The target is an anti-sigma factor antagonist from Verrucomicrobiota.

Target sequence: MQITKSEQGSWVVLTLVGKLDNTGAAELEAALLPLLTGGSVVLDFTEIEYVASSGFRALMVGLKQQTANQGRFVLAAMSEPVRRFFDIAGLGRVFKIVNTVQSVVDGGV

Starting binder sequence: QKKLEKLLENLEEFSEEIKKKIKEVIKDEKEAEKLIDEFEEYIEEFKEFIKEEKDEEAIKLRFLDVMIDLLDLFDEYGDPFAELLFEFFRKFLQ

Predicted complex (target, then binder):
């Protein structure tokens, strides 16, 4: 999986390309670790094809840590199939999921 | 309260489902029993937490902790446990 970091306003944007399988989840956890400090983080799922259980685990760790640090942790731009897996698993009520990265930068969370 | 009783019932039902699955998947009786003991400890600690905690956000954070710990515990045993864990996650958040 490829991970690109950028900044838009006060938000750190992580653009994710590929699969959040075992390897991708480990790479995401490593990229997230220095960012889970109470700031504002948004993950861009535009190019994410698939999320395995280890991927959901990595996302839960990110949410837990940002919540503990009173930071923001937002998931953006999921394809309909990926969004449906989150909704079926009940995670749509746990994570803040938005349609576009720009909507968090413009309107906040 | 009635909401708390429902959560505890859901936890007990989930606990029984996971223990049954452990015995089905893991043929080594000692390995299965060790895993059951570790699982039960996480569940019992969570039950005690929700009996006293009234802040819904604190309960949500503790629940995420428990789910992370359980996903770690069952990681080497694969998808059958992950599926049950996510089914429980869905039920608990209702």
């Amino acid at each position: 999986m490829q991970i690109t970091k950028s900044e838009q306003g006060s938000w750190v944007v992580l653009t994710l390309v590929g699969k959040l399988d075992n390897t991708g989840a480990a790479e995401l956890e490593a990229a997230l670790l220095p960012l889970l400090t109470g700031g504002s983080v948004v993950l861009d799922f535009t190019e994410i094809e698939y999320v395995a259980s280890s991927g959901f685990r990595a996302l839960m760790v990110g949410l837990k840590q940002q919540t503990a640090n009173q930071g923001r942790f937002v998931l953006a731009a999921m394809s309909e199939p990926v969004r449906r897996f989150f909704d079926i698993a009940g995670l749509g009520r746990v994570f803040k999921i938005v349609n576009t990265v720009q909507s968090v930068v413009d309107g906040g969370v | 309260q009635k909401k708390l009783e429902k959560l505890l019932e859901n936890l007990e039902e989930f606990s029984e489902e996971i223990k049954k699955k452990i015995k089905e998947v893991i043929k080594d009786e000692k390995e299965a029993e060790k895993l059951i003991d570790e699982f039960e400890e996480y569940i019992e600690e969570f039950k005690e937490f929700i009996k006293e905690e009234k802040d819904e956000e604190a309960i949500k954070l503790r629940f995420l902790d428990v789910m992370i710990d359980l996903l770690d515990l069952f990681d080497e045993y694969g998808d059958p446990f992950a599926e049950l864990l996510f089914e429980f996650f869905r039920k608990f958040l209702q």

All structures and effects on binding described here are predictions, and none of the binders has been made or tested.

## Variant 1

The starting binder is the first reference, the best design so far, and receives the swaps I68→V/F86→I/R90→I. In helix 3, I68 lies against target R57, M60, V61 and K64. In helix 4, F86 meets target S53, F56 and A89, and R90 meets target G90. The variant is less likely to bind, by the model. It has no reliable placement, perhaps because smaller side chains at 68 and 86 underfill two hydrophobic contacts.

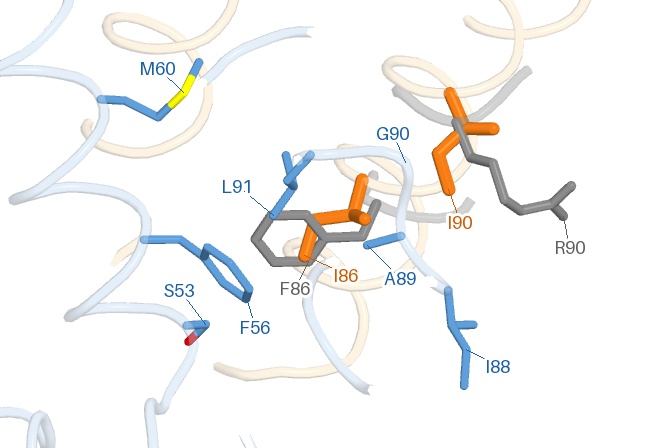
F86→I and R90→I near target F56, A89 and G90, with old side chains gray, new ones orange and target residues blue, as in all close-ups. Only one of the repeated predictions is pictured each time, with dashes for its possible hydrogen bonds; the text goes by what most predictions agree on, which may be fewer bonds.

## Variant 2

I68→Y/L71→Q/R90→Y revisits positions 68 and 90 and replaces L71, which rests on target R57 and M60. This combination underperforms in silico, and its pose is uncertain. Tyrosine may be too bulky at 68, while glutamine brings a polar amide toward the target's methionine.

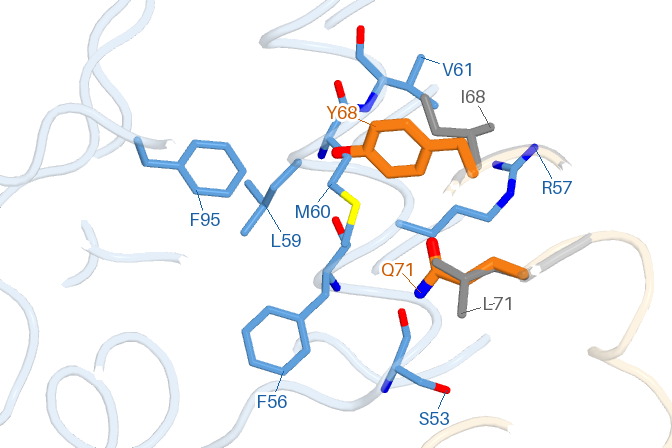
I68→Y and L71→Q near target R57, M60 and V61, overlaid on the reference pose.

## Variant 3

In E57→R/D72→R/F86→L/F89→K, the outgoing E57 grazes target T67, D72 forms a salt bridge with target R57, F86 meets target F56, and F89 covers target M60, L91 and V94. The set is computed to be unfavorable. No dependable complex emerges. Arginine at 72 would face a like charge and lysine at 89 a nonpolar patch, either of which could mask the other swaps' effects.

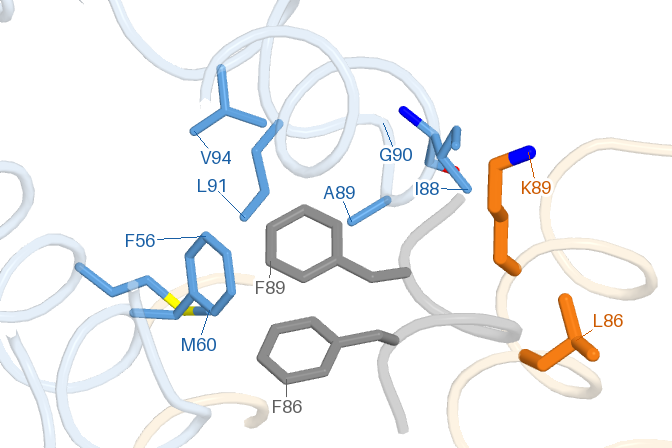
F86→L and F89→K near target F56, M60, L91 and V94, overlaid on the reference pose.

## Variant 4

D65→K/F86→N replaces the aspartate paired with target K64 and the ring beside target F56 and A89. By the model, binding becomes less likely. The binder finds no settled position, plausibly because a salt bridge turns into repulsion while a hydrophobic contact turns polar.

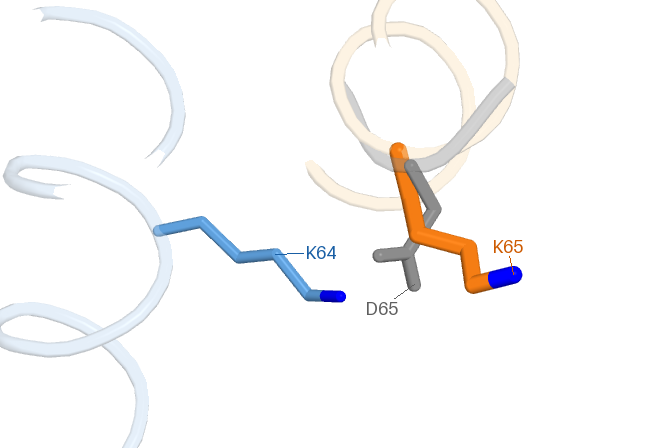
D65→K beside target K64, overlaid on the reference pose.

## Variant 5

K60→R/F89→Y alters a lysine that just reaches target V94 and the phenylalanine over target M60, L91 and V94. The pair underperforms the reference in silico and cannot be placed with confidence. Both swaps are conservative, but tyrosine's hydroxyl may lack a partner on this nonpolar surface.

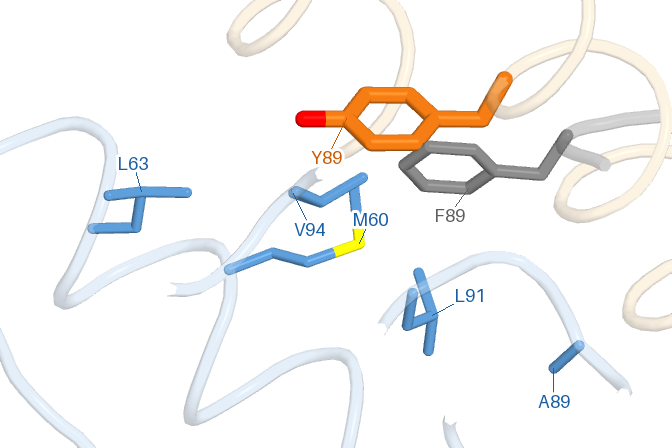
F89→Y near target M60, L91 and V94.

## Variant 6

L61→A/L71→M/F89→W changes the binder's contacts with target T67 (from L61), R57 and M60 (from L71), and the patch around L91 (from F89). The computed effect is unfavorable, with no trustworthy pose. Tryptophan may crowd that patch, and alanine probably offers T67 too little surface.

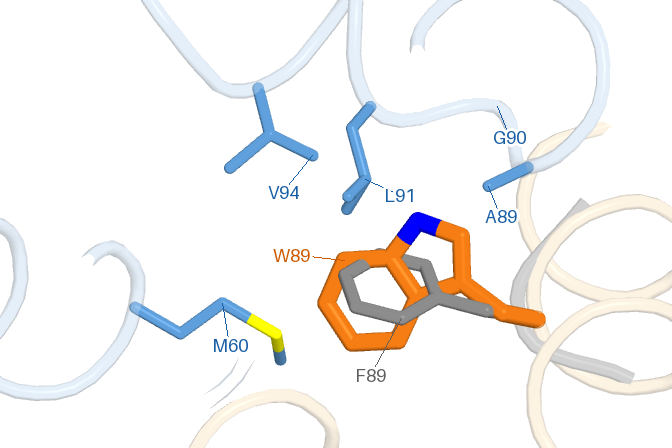
F89→W near target M60, L91 and V94.

## Variant 7

Both swaps in A82→M/L93→F fall in helix 4, where A82 skims target S53 and L93 leans on target V94. The variant outperforms the starting binder in silico and becomes the reference. M82 still only brushes S53, and F93 keeps V94 as its partner. Larger nonpolar side chains may cover more surface, but the contacts do not reveal which swap matters.

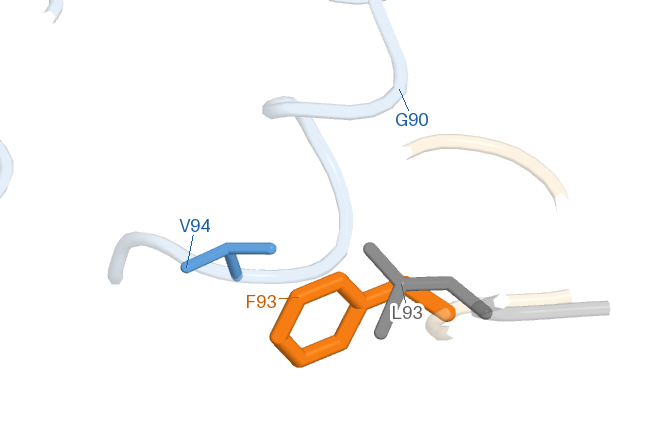
L93→F near target G90 and V94.

## Variant 8

L64→R/R90→I removes a leucine that now lies along target L63 and K64, and an arginine that touches target A89 and G90 and hydrogen-bonds to the target's I88 backbone. This variant is much less likely to bind, by the model, and its placement is unresolved. Arginine at 64 would put positive charge beside target K64, and branched isoleucine may sit poorly against the glycine loop.

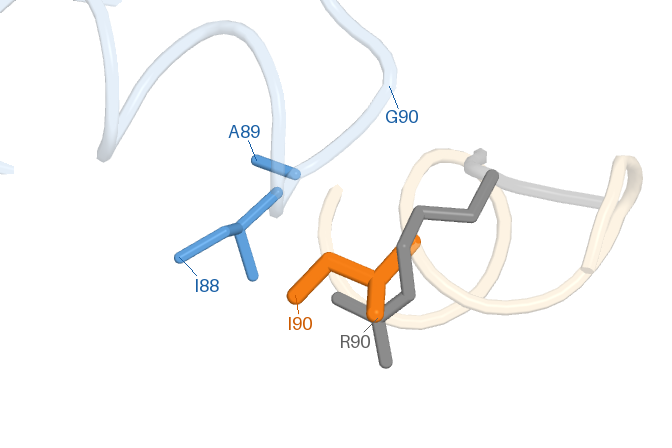
R90→I near target I88, A89 and G90.

## Variant 9

L64→K/I68→T/D72→G/F89→Y reaches across the interface. The original residues contact, respectively, target L63 and K64; R57, M60 and V61; R57 through a salt bridge; and M60, G90, L91 and V94. Together the swaps are computed to be strongly unfavorable. No credible pose remains, as might be expected when three hydrophobic contacts gain polarity and a charge pair disappears. Glycine may also destabilize helix 3.

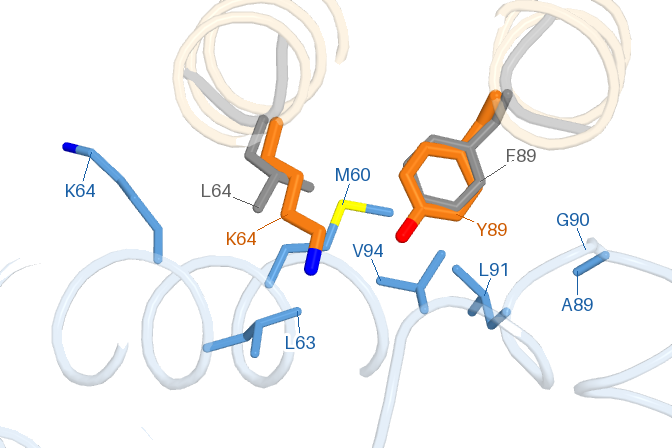
F89→Y and L64→K near target M60, L63, K64 and L91, overlaid on the reference pose.

## Variant 10

E57→R/F89→L/R90→A replaces the glutamate at the edge of target T67, the ring over target M60, G90, L91 and V94, and the arginine bonded to the target's I88 backbone. The result far outperforms the reference in silico, and all three swaps are carried forward.

Binder R57 hydrogen-bonds to the backbone of target T67 and A68 and touches Q70. L89 retains target M60 and V94, and A90 sits on target G90. Binder K60 also gains a contact with target T67, and F93 with target R93. Smaller side chains at 89 and 90 may let helix 4 seat better while arginine secures the other end of the site. No swap is isolated, and E57→R was also part of unfavorable variant 3.

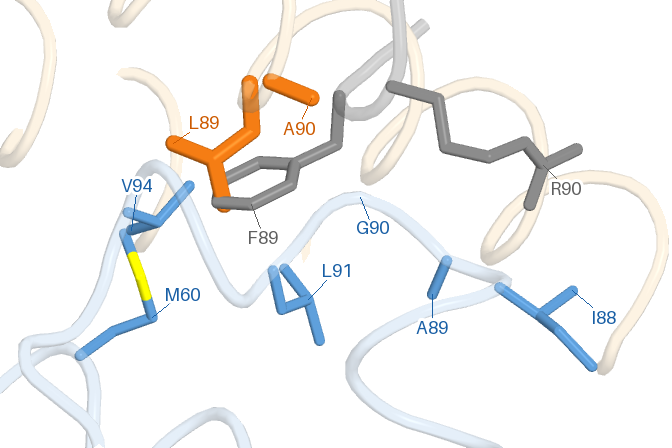
F89→L and R90→A near target M60, G90 and V94.

## Variant 11

In the reference, L64 touches target L63 and K64, D75 hydrogen-bonds to target S53, L89 meets target M60 and V94, and F93 meets target R93 and V94. With L64→E/D75→H/L89→V/F93→V, the model finds binding much less likely and gives no firm pose. Glutamate could pair with target K64 but would suit L63 poorly, and the two valines may be too short to reach their partners.

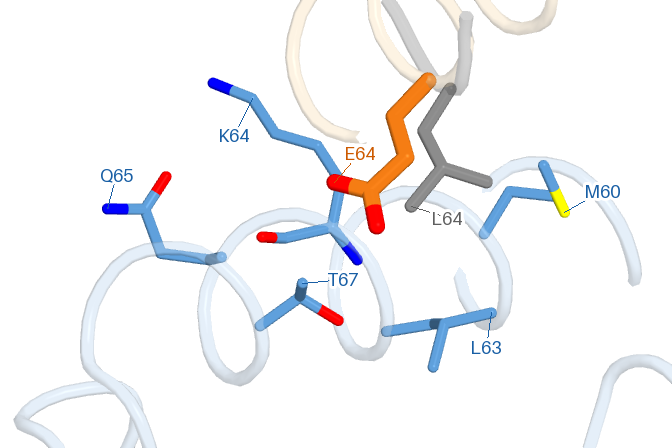
L64→E near target L63 and K64, overlaid on the reference pose.

## Variant 12

Of the residues replaced in K3→R/L61→I/P80→A/E87→Q, only L61 has steady target contacts, with T67 and A68. The set is computed to be favorable and gives the new reference. I61 keeps both partners and adds target K64, while the other three positions still make no lasting contact. Binder M67 gains target M60, although binder R57 loses its hydrogen bond to target T67. The benefit could come from better packing at 61 or from indirect effects, such as alanine stabilizing helix 4.

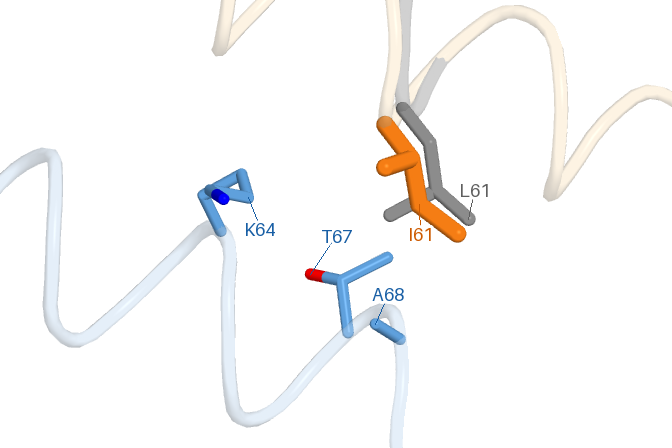
L61→I near target K64, T67 and A68.

## Variant 13

L64→I/L71→I/M82→Q/L89→D changes the residues facing target L63 and K64, R57, S53, and the M60 and V94 pair, respectively. In silico it underperforms by a wide margin, leaving the binding mode in doubt. Burying aspartate against methionine and valine is a likely cost, though the isoleucines may also fit less well than leucine.

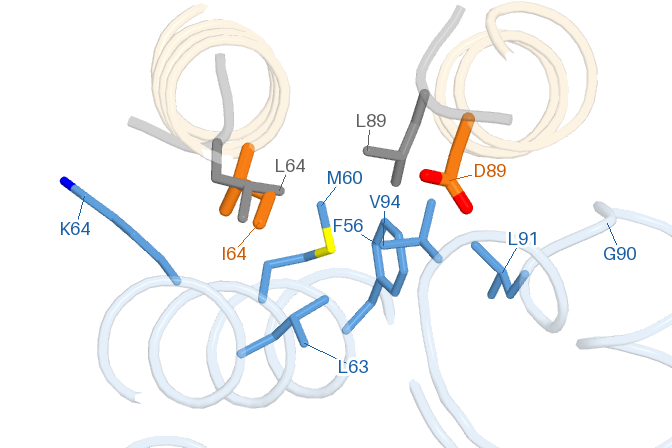
L64→I and L89→D near target M60, L63, K64 and V94, overlaid on the reference pose.

## Variant 14

F86→M/F93→M exchanges two rings, the first now set among target F56, F85, A89 and L91, the second against target R93 and V94. The variant is less likely to bind, by the model. M86 keeps only L91 and M93 only V94, and a new hydrogen bond from binder Q94 to target R93 does not compensate. Flexible methionine appears unable to supply the broad packing surface of a ring, despite being hydrophobic.

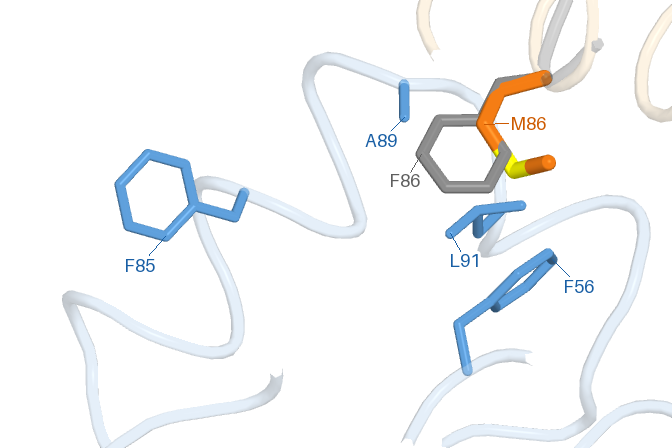
F86→M near target F56, F85, A89 and L91.

## Variant 15

I61→G/L64→M/M82→V alters the residues lying on target K64, T67 and A68, on L63 and K64, and on S53. The computed effect is strongly unfavorable. G61 and V82 are left with only glancing contacts, to target K64 and S53. M64 adds target M60, but binder M67 loses that partner and D65 no longer packs against target K64. Removing the side chain at 61 probably loosens helix 3, and shortening 82 may add to the loss.

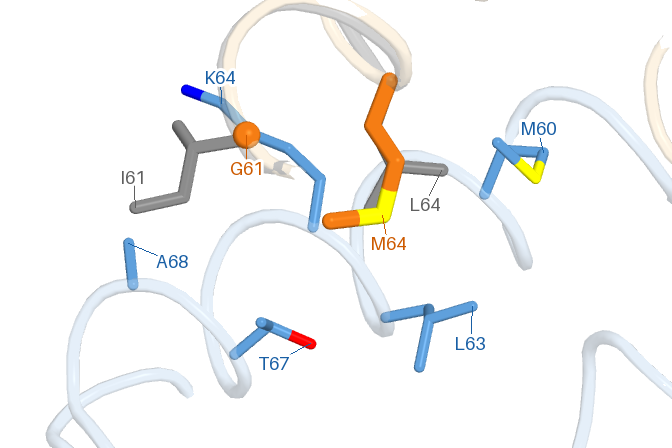
L64→M and I61→G near target M60, L63, K64, T67 and A68.

## Variant 16

Before D65→E/L71→K/L89→Y/Q94→M, D65 pairs with target K64, L71 rests on target R57, L89 meets target M60 and V94, and the terminal Q94 grazes target R93. The variant falls far behind the reference in silico, with no convincing placement. Lysine at 71 may be repelled by target R57, and tyrosine at 89 may again be too large or polar.

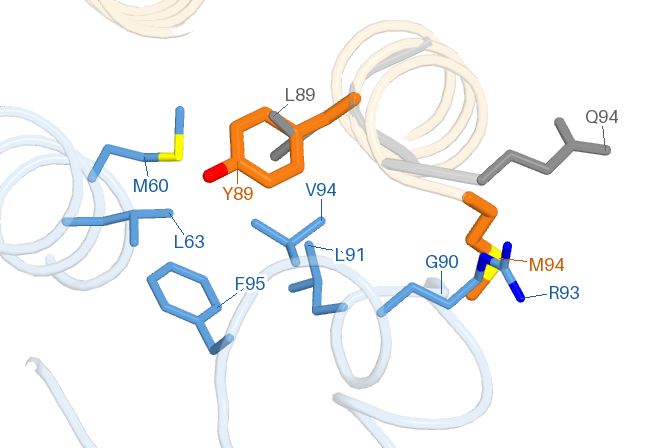
L89→Y and Q94→M near target M60, L91, R93 and V94, overlaid on the reference pose.

## The resulting binder

The best design is variant 12, which carries K3→R/E57→R/L61→I/P80→A/A82→M/E87→Q/F89→L/R90→A/L93→F. By the model, it is much more likely to bind than the starting binder, and its interface is predicted with confidence.

Final binder sequence: QKRLEKLLENLEEFSEEIKKKIKEVIKDEKEAEKLIDEFEEYIEEFKEFIKEEKDERAIKIRFLDVMIDLLDLFDEYGDAFMELLFQFLAKFFQ

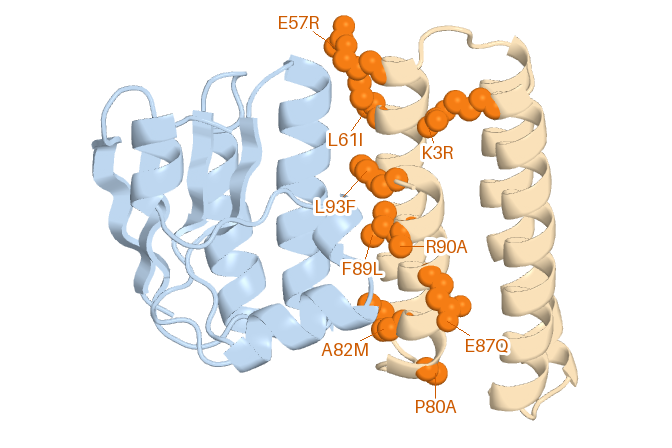
The final complex, with the target pale blue, the binder pale orange and side chains that differ from the start as orange spheres.

The predictions favor a hydrophobic face built from binder helices 3 and 4, though every variant combines swaps, so single-position preferences remain inferences. Helix 3 is best served by aliphatic residues at 61, 64, 68 and 71, plus M67, covering the target helix from R57 to A68. Aspartates at binder 65 and 72 complement target K64 and R57, and arginine at binder 57 reaches target T67 and Q70.

In helix 4, the predictions favor phenylalanine at 86 against target F56, F85, A89 and L91, and at 93 against target R93 and V94. They also favor leucine at 89 on target M60 and V94, a small alanine at 90 opposite the target's glycine, and methionine at 82 beside target S53. They weigh against positive charge facing target R57 or K64, polar groups in the hydrophobic center, tyrosine or tryptophan at 89, and stripping side-chain bulk from 61, 68, 86 or 93.